# An antibody Fv at the surface of a nucleotidyl transferase domain

The starting design is an antibody Fv that rests both of its chains against a polymerase nucleotidyl transferase domain-containing protein from the TACK group. Nobody has measured binding here: every structure and outcome comes from computational prediction.

The target sequence, possibly one domain of the protein: MELFRKATLLLRREGVLSIIFFGSRVIGKYKKDSDLDVLIIVRDEAKGLNFSESRIRFLKDTNIYLDTVIMTNTEFENNLALGTVLMGVSIAYCVTYDEINAYEKIENWSKEIRKYGAVLELPYGKFIVGRTIRKCKISFD

The starting Fv: VH: EVQLVQSGAEVKKPGSSVKVSCKASGYTFTDYAMHWVRQAPGQGLEWIGEIVPKDGTKKYNQKFKDRATLTVDKSTSTAYMELSSLRSEDTAVYYCARLSVENDQLYFDVWGQGTLVTVSS VL: DIQMTQSPSSVSASVGDRVTITCKASQSISNYLAWYQQKPGKSPKLLIYKANTLQSGVPSRFSDSGSGTDFTLTISSLQPEDFATYFCQQNLAFPLTFGGGTKVEIK

Here is the predicted structure of the unmutated complex.
């Protein structure tokens, strides 16, 4: 949780609508040097936001690479689909900043897509897409 | 054996439409998303869209959204791609491809043989 | 849209040569990348092995490295059957996009 807090504080700024952690560190199957995967949803007009300084600072402070995926809100809605990164998010996610109810949107979409029975095979296990094994909603204020 | 068999080559005039079929065999058709990709002569690959056969859910590349229509017939395990208002730049080989999620990656594990569509006046 | 820039566009090589193909994404795609091989007149084939797609897996001479924006496909010792065009593809987000291709030709 300290890593999620630190990343959230470095990533929050005007134009950011939601910050969503996913991947091995949310699943709980990670090595000491595993990346921290984060989805950042921004306003459509804020598509050009740059997080390079925050990523460099996070690496310096933690020795962990912050792997950012940036989507506008419109892109996020269009990528609630099979064949995108959001399949991996549906397995495990932790929302730490949310102006758009992304938590509920991901939860509802996960229920819809698990009917397909699609399997995502990762280095650390097989997971049914949409069958969420861990989810959280935490505010760092 | 998993196969995707596409309809034969077509020659079309500008302004017309083409409908390419893709018949699936050797797997449960409704368990996998179907994608359509094209390749113009001497060029790279371009994604057209996705259809999920189980419920008919569709996503399109915005470039094609107004001209492409993806459909399925579950009873024959067949996917279709229709492209309207054809132009000469639509001359390409059109592929259907099955989406698979294995080995840590999302990828197209099975491709149709391709359908050449030639648009000429 | 995520642009995929592939280099070189072509390479002339001899059997036994080491070939390196680079793919760059316009933004981070984490590890959401696939590589395909396409021979003339044929559909693309996934280089990453899937048991029921090919009689054999991906040969050990093929390797992939990279994360984020920069990715490399390496053929450690080129074989006659490896003369083909190679494409990278990002599968992070729609629209799915491909590199422009790298044609590996006989020197």
């Amino acid at each position: 949780m300290e890593l999620f807090r630190k990343a959230t504080l470095l990533l929050r700024r005007e134009g950011v609508l939601s910050i969503i952690f996913f991947g091995s560190r949310v699943i709980g199957k990670y090595k000491k040097d595993s990346d921290l995967d984060v989805l950042i949803i921004v306003r459509d007009e804020a598509k050009g936001l740059n997080f390079s300084e925050s990523r460099i600072r996070f690496l310096k402070d933690t020795n962990i690479y912050l792997d950012t995926v940036i989507m506008t809100n419109t892109e996020f809605e269009n990528n609630l689909a099979l064949g995108t990164v959001l399949m991996g998010v549906s397995i495990a996610y932790c929302v730490t900043y949310d102006e758009i109810n992304a938590y509920e949107k991901i939860e509802n979409w996960s229920k819809e897509i698990r009917k397909y029975g699609a399997v995502l095979e990762l280095p650390y296990g097989k997971f049914i897409v949409g069958r969420t094994i861990r989810k959280c909603k935490i505010s760092f204020d | 054996e998993v196969q995707l068999v596409q309809s034969g080559a077509e020659v079309k005039k500008p302004g017309s439409s083409v409908k390419v079929s893709c018949k699936a065999s050797g797997y449960t058709f409704t368990d996998y998303a179907m994608h359509w990709v094209r390749q113009a002569p001497g060029q790279g690959l371009e994604w057209i869209g996705e259809i999920v056969p189980k419920d008919g859910t569709k996503k399109y590349n915005q470039k094609f959204k107004d001209r492409a229509t993806l459909t399925v017939d579950k009873s024959t395990s067949t996917a279709y791609m229709e492209l309207s208002s054809l132009r000469s730049e639509d001359t390409a080989v059109y592929y259907c491809a099955r989406l698979s999620v294995e080995n840590d990656q999302l990828y197209f594990d099975v491709w149709g043989q391709g359908t050449l569509v030639t648009v000429s006046s | 849209d995520i642009q995929m820039t592939q280099s070189p566009s072509s390479v002339s090589a001899s059997v036994g040569d080491r070939v390196t193909i680079t793919c760059k994404a316009s933004q981070s795609i984490s590890n959401y990348l696939a590589w395909y091989q396409q021979k003339p007149g044929k559909s693309p084939k996934l280089l990453i092995y899937k048991a029921n797609t090919l009689q054999s897996g991906v040969p050990s001479r093929f390797s992939d490295s990279g994360s984020g924006t920069d990715f490399t496909l390496t053929i450690s010792s080129l074989q006659p059957e490896d003369f083909a065009t190679y494409f990278c593809q990002q599968n992070l987000a729609f629209p799915l996009t491909f590199g422009g291709g790298t044609k590996v030709e006989i020197k």

HC and LC mark residues of the binder's heavy and light chains, and all others belong to the target. Numbering is sequential along each chain.

The HC loops cover the target's Ala81 to Met87 stretch and a second segment from Lys115 to Leu122. The LC meets the first stretch too, and reaches on to Asn79, Val69 and Asp67. Each round makes one mutation in the baseline, meaning the best design so far.

## The HC loops at Leu82 and Glu121

Round 1 puts tyrosine in place of HC Glu50, and the predicted hold on the target weakens. The glutamate, in CDR-H2, lies against Leu82. An aromatic ring might seem a natural partner for leucine, but the variant cannot be placed on the target reliably. The ring may be too bulky for this spot, and the glutamate stays.

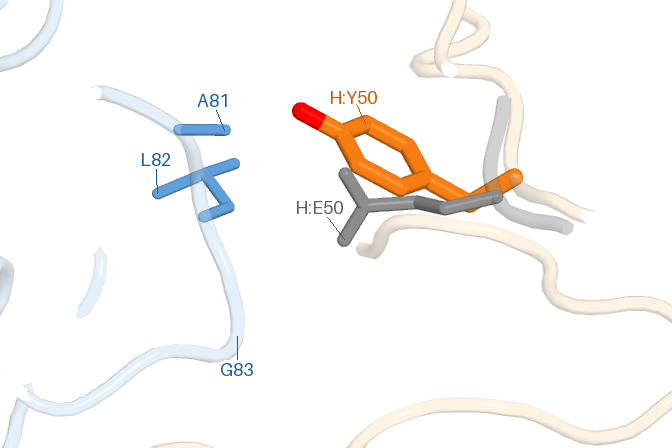
Tyrosine in place of HC Glu50 near Ala81, Leu82 and Gly83, with the old side chain gray, the new one orange and target residues blue. The close-ups each come from a single predicted structure, whose polar contacts are dashed; a bond that most other predictions lack is treated as absent in the text.

Round 2, with glutamate in place of HC Asp104, is expected to leave the Fv about as able to bind as before. This CDR-H3 residue keeps its contact with Leu122 but loses a hydrogen bond between its backbone and that of Glu121. That bond appears dispensable, and the baseline is unchanged.

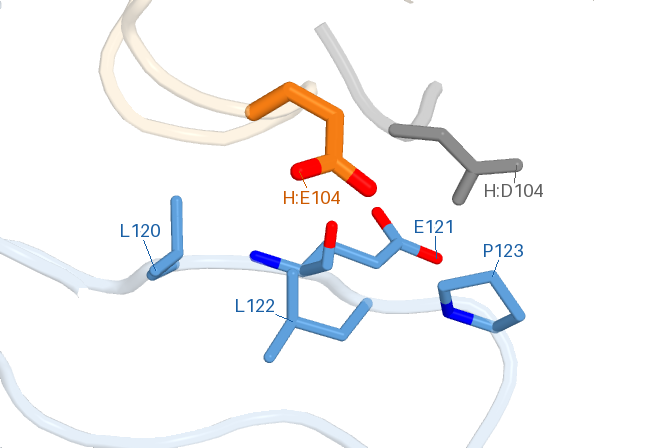
Glutamate in place of HC Asp104 near Glu121 and Leu122, with the old binder overlaid on the new pose.

## CDR-L1 at Val85 and Asp67

With isoleucine in place of LC Tyr32, the round 3 binder is predicted to underperform the baseline. The tyrosine leans on Val85, whereas the variant finds no dependable binding position. Isoleucine is hydrophobic too, but perhaps lacks the reach and flat face of the ring. Tyrosine is retained.

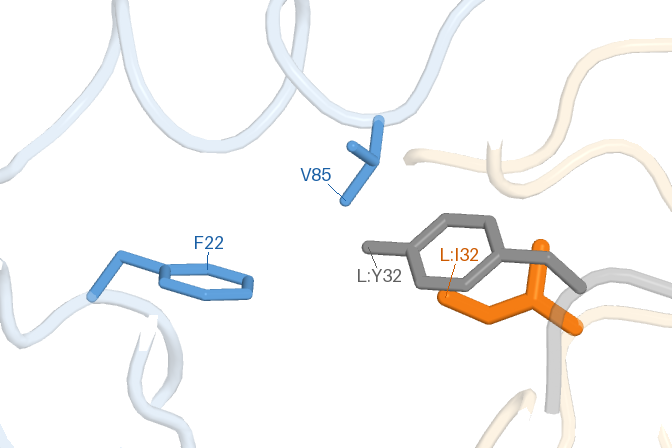
Isoleucine in place of LC Tyr32 near Phe22 and Val85, with the variant overlaid on the earlier pose.

In round 4, with arginine in place of LC Ser30, the modelled interaction gains a great deal of strength. Serine offers a hydrogen bond to Asp67. Arginine forms salt bridges with both Asp37 and Asp67, and also lies against Phe22. A long, positive side chain seems well matched to acids beside an aromatic ring, enough to outweigh the contacts lost between HC Val101 and Met87 and between HC Leu106 and Thr84. This becomes the baseline.

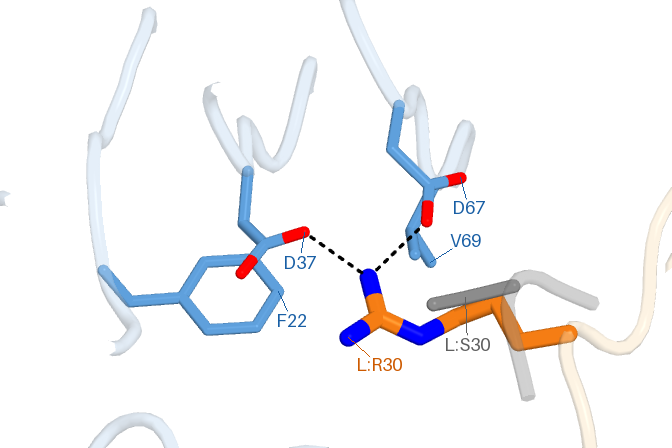
Arginine in place of LC Ser30, with Phe22, Asp37, Asp67 and Val69.

## CDR-L3 and the HC loops, from Val69 to Leu122

Round 5 sets asparagine in place of LC Ala93, and the variant is computed to bind far more weakly than the baseline. The alanine, in CDR-L3, only grazes Met71 and Asn79. With asparagine there is no trustworthy pose to inspect, though a polar amide may be costly to bury beside methionine. The mutation is dropped.

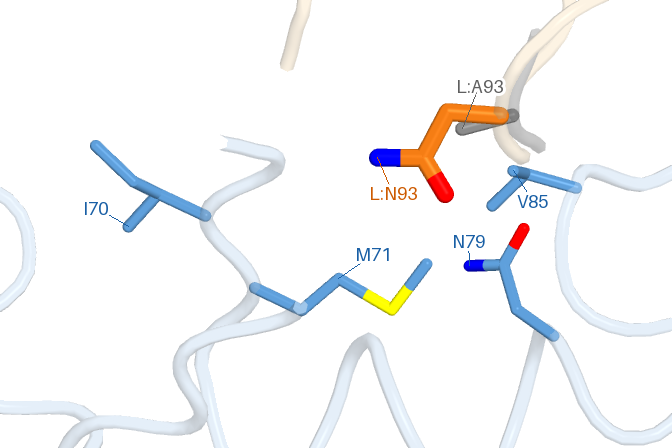
Asparagine in place of LC Ala93, with Ile70, Met71, Asn79 and Val85.

Aspartate in place of HC Asn103, in round 6, deserves a look because it impairs predicted binding. Faint contacts with Val119 and Glu121 give way to an equally faint one with Leu122, while HC Val101 regains Met87. These shifts explain little, but extra negative charge near Glu121 could be unwelcome. Asparagine stays.

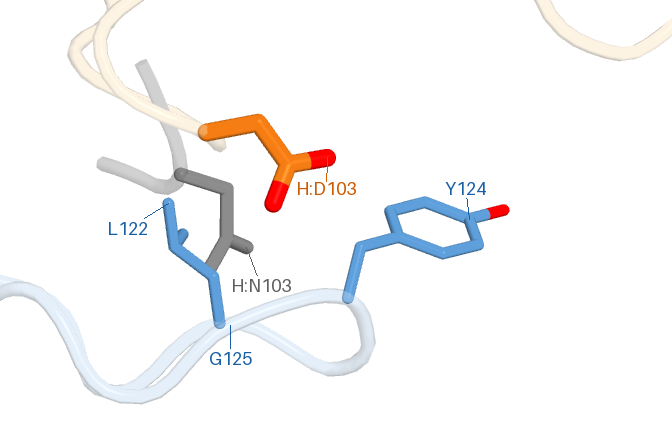
Aspartate in place of HC Asn103 near Leu122, Tyr124 and Gly125, with the old binder overlaid on the new pose.

When round 7 puts aspartate in place of HC Glu50, binding is expected to weaken sharply. In this baseline the glutamate just brushes Ala81 and Leu82, and the shorter aspartate keeps no consistent contact. HC Asp104 also ends up near the like-charged Glu121. Since tyrosine fares poorly too, the position seems to need glutamate's particular length and character, and the baseline keeps it.

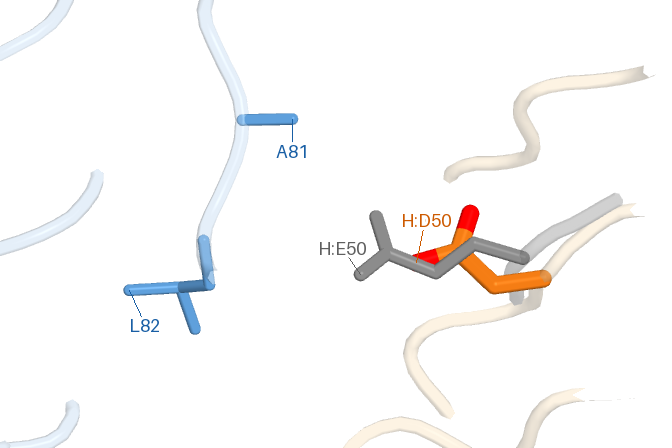
Aspartate in place of HC Glu50, beside Ala81 and Leu82.

Serine in place of LC Leu92, in round 8, is predicted to leave the Fv much less able to bind. The leucine nestles against Val85, and their backbones share a hydrogen bond. Serine could in principle make the same bond, yet the variant has no convincing position on the target. This suggests that hydrophobic packing holds the backbones together. Leucine remains.

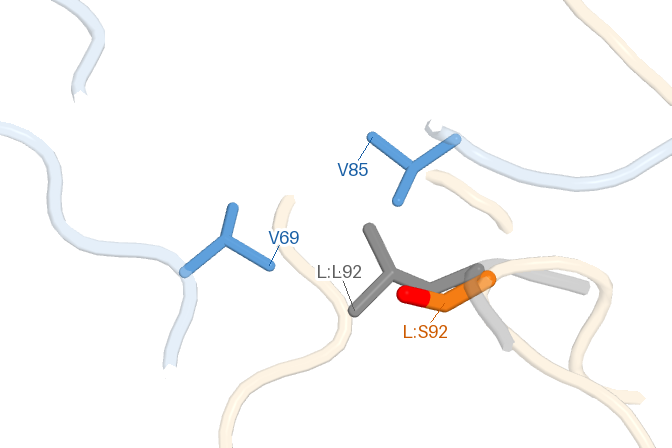
Serine in place of LC Leu92, beside Val69 and Val85.

With asparagine in place of HC Asp104, the round 9 binder is expected to trail the baseline. Here the aspartate makes a backbone hydrogen bond with Val119 and sits against Leu120 and Glu121, while asparagine merely skims Glu121. Farther off, HC Asp55 loses its hydrogen bond to Tyr116 and approaches the negative Glu112. The cost may therefore be spread over two loops, and the mutation is set aside.

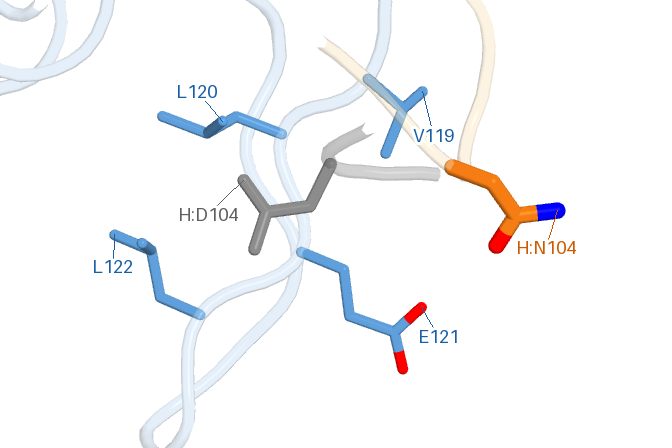
Asparagine in place of HC Asp104, alongside Val119 through Leu122.

In round 10, with histidine in place of LC Phe94, the computed interaction loses much of its strength. Phenylalanine covers Ala81 and Thr84 while its backbone hydrogen bonds to Asn79. The histidine variant yields no reliable complex, so a smaller, more polar ring is probably a poor substitute on this target loop. The baseline stands.

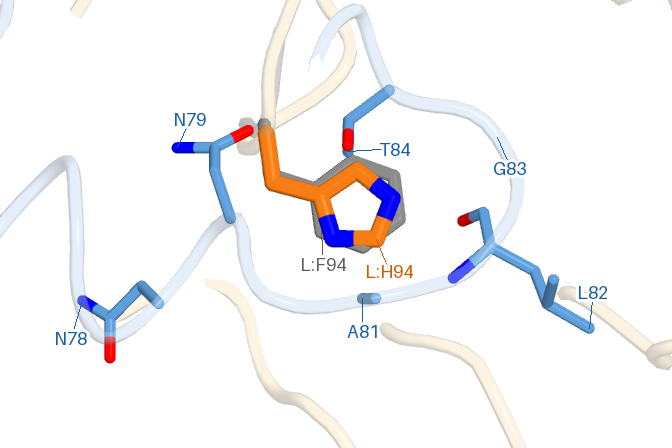
Histidine in place of LC Phe94, with Asn79, Ala81 and Thr84.

Round 11 brings isoleucine in place of HC Val101, and the variant is predicted to bind more tightly than the baseline. Both side chains rest on Ala118, so the contacts do not explain the gain. Isoleucine keeps valine's branched shape and adds a carbon, which may fill the space more snugly. It joins LC Arg30 in the new baseline.

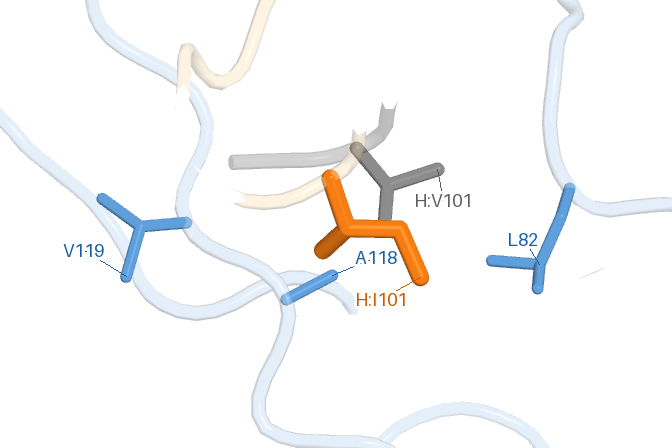
Isoleucine in place of HC Val101, with Leu82, Ala118 and Val119.

Valine in place of HC Gln105, in round 12, deserves a look because it hardly moves predicted binding. Glutamine has only a glancing contact with Leu120, and valine has no lasting contact at all. Neither seems to contribute much to the interface, so the baseline keeps glutamine.

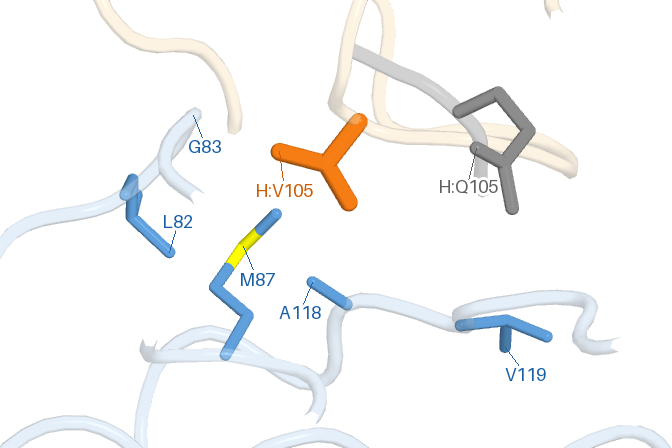
Valine in place of HC Gln105, with Met87, Ala118 and Val119 drawn and the old binder overlaid on the new pose.

When round 13 puts serine in place of HC Val52, the modelled grip weakens greatly. This CDR-H2 valine presses against Tyr116, and serine trades that packing for a hydrogen bond to the same residue. Meanwhile HC Asp55 loses its own bond to Tyr116 and sits close to Glu112. The new bond apparently cannot repay the loss of a nonpolar contact and a neighbor's bond. Valine stays.

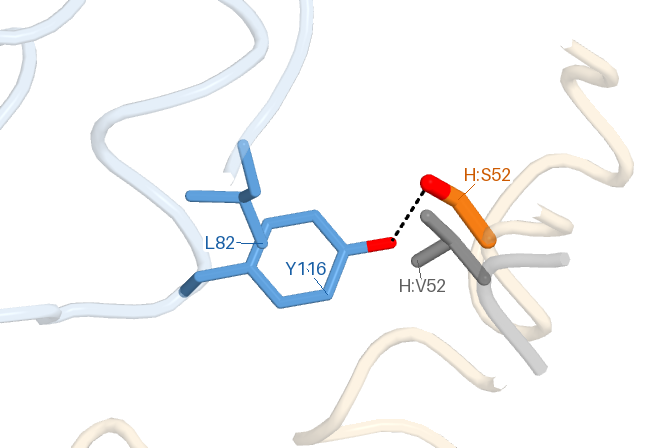
Serine in place of HC Val52, beside Leu82 and Tyr116.

## The LC loops around Asn79 and Asp67

Isoleucine in place of LC Phe94, in round 14, is expected to leave the Fv far less able to bind. The backbone bond to Asn79 survives, and isoleucine touches Asn78, Asn79 and Thr84, but the Ala81 contact disappears. HC Leu99 also lets go of Leu82, although HC Asn103 gains a backbone bond with Val119. Together with the histidine result, this points to a need for a broad, nonpolar ring. Phenylalanine is kept.

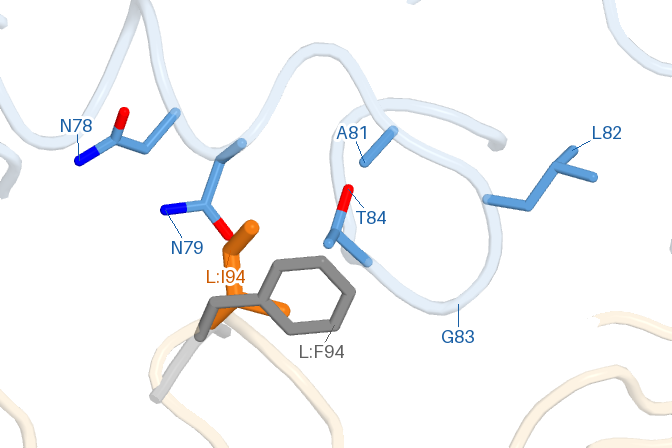
Isoleucine in place of LC Phe94, with Asn78, Asn79, Ala81 and Thr84.

With lysine in place of LC Ser28, the round 15 binder is predicted to fall short of the baseline. The serine by now scarcely reaches Asp67. Lysine hydrogen bonds to Tyr65 and forms no salt bridge. With LC Arg30 already serving the acidic patch, another positive charge may have little to gain, and it is not carried forward.

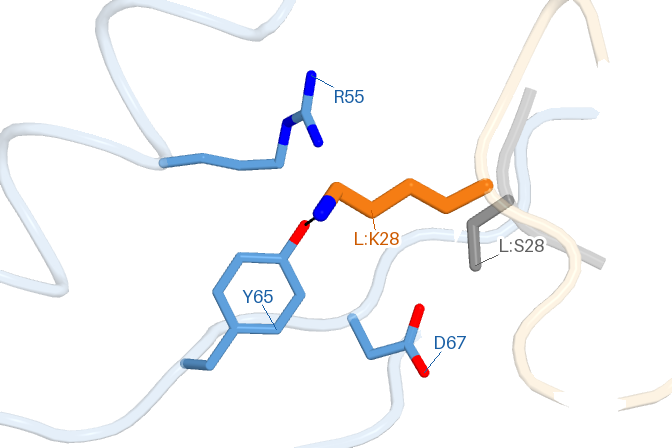
Lysine in place of LC Ser28, with Arg55, Tyr65 and Asp67.

In round 16, with phenylalanine in place of LC Ala93, the computed interaction becomes far stronger than the baseline's. Where alanine hardly reaches Met71 and Asn79, the ring settles against both and against Val69. Given asparagine's result here, the site seems to reward added bulk when it is nonpolar.

Contacts shift elsewhere as well. HC Asp55 meets Lys115, and the framework residues HC Tyr60 and LC Asp1 gain backbone hydrogen bonds to Asn78 and Glu75, respectively. HC Leu99 parts from Leu82, and LC Tyr32 from Val85. This variant becomes the baseline.

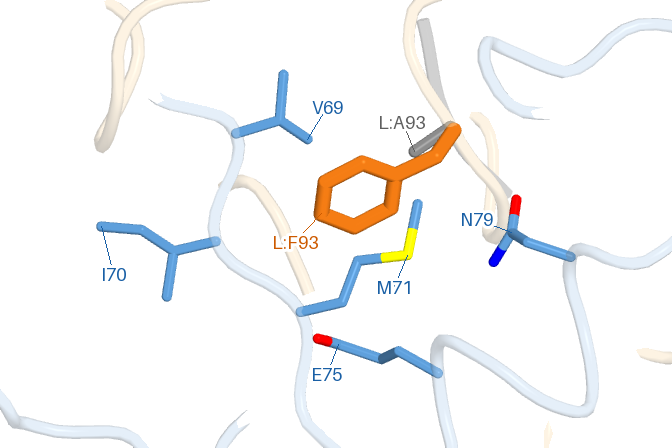
Phenylalanine in place of LC Ala93, with Val69, Met71, Glu75 and Asn79.

## CDR-H3 beside Leu120

Round 17 puts leucine in place of HC Asp104, and variant and baseline are predicted to bind about equally. Aspartate lies against Glu121, whereas leucine contacts the nonpolar Met87, Ala118 and Leu120. However, HC Ile101 loses Ala118 and HC Leu106 loses Met87, so leucine may largely be taking over its neighbors' contacts. Aspartate stays.

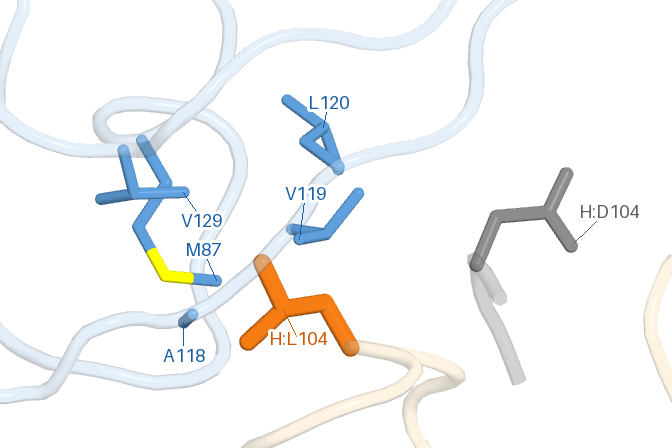
Leucine in place of HC Asp104 near Met87, Ala118 and Leu120, with the old binder overlaid on the new pose.

## The whole interface

The best design overall is the round 16 variant, with arginine in place of LC Ser30, isoleucine in place of HC Val101 and phenylalanine in place of LC Ala93. Its interface is modelled with confidence, and it is predicted to bind far better than the starting Fv.

The final Fv: VH: EVQLVQSGAEVKKPGSSVKVSCKASGYTFTDYAMHWVRQAPGQGLEWIGEIVPKDGTKKYNQKFKDRATLTVDKSTSTAYMELSSLRSEDTAVYYCARLSIENDQLYFDVWGQGTLVTVSS VL: DIQMTQSPSSVSASVGDRVTITCKASQSIRNYLAWYQQKPGKSPKLLIYKANTLQSGVPSRFSDSGSGTDFTLTISSLQPEDFATYFCQQNLFFPLTFGGGTKVEIK

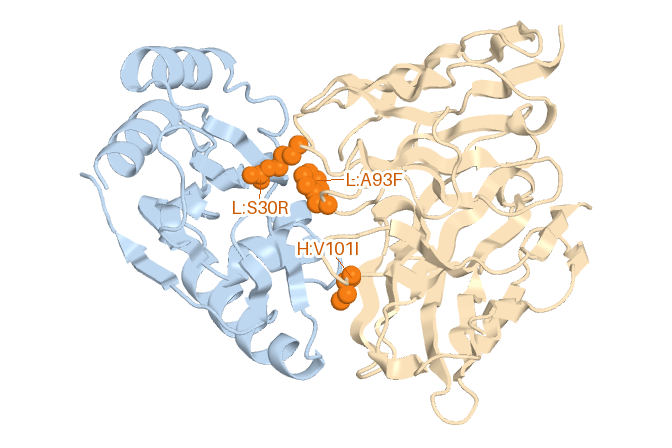
The final complex, with the target pale blue, the binder pale orange and the side chains that differ from the start as orange spheres.

Against this target, the predictions favor a strongly hydrophobic CDR-L3: LC Leu92 on Val69 and Val85, LC Phe93 on Val69, Met71 and Asn79, and LC Phe94 on Asn79, Ala81 and Thr84. They also favor a long, positive side chain at LC position 30, where arginine pairs with Asp37 and Asp67. On the HC, they prefer branched, nonpolar residues, with HC Val52 against Leu82 and Tyr116 and HC Ile101 against Ala118. HC Asp55 adds a salt bridge to Lys115 and a hydrogen bond to Tyr116.

The same predictions argue against polar replacements at LC positions 92 to 94 or HC position 52, and against giving up the ring of LC Phe94. They also disfavor aspartate at HC position 103 and lysine at LC position 28. HC Glu50 and LC Tyr32 look best left alone despite their modest contacts. There is more freedom at HC position 105, which accepts valine, and at HC position 104, which accepts glutamate or leucine though not asparagine, but none of those swaps brings a predicted gain.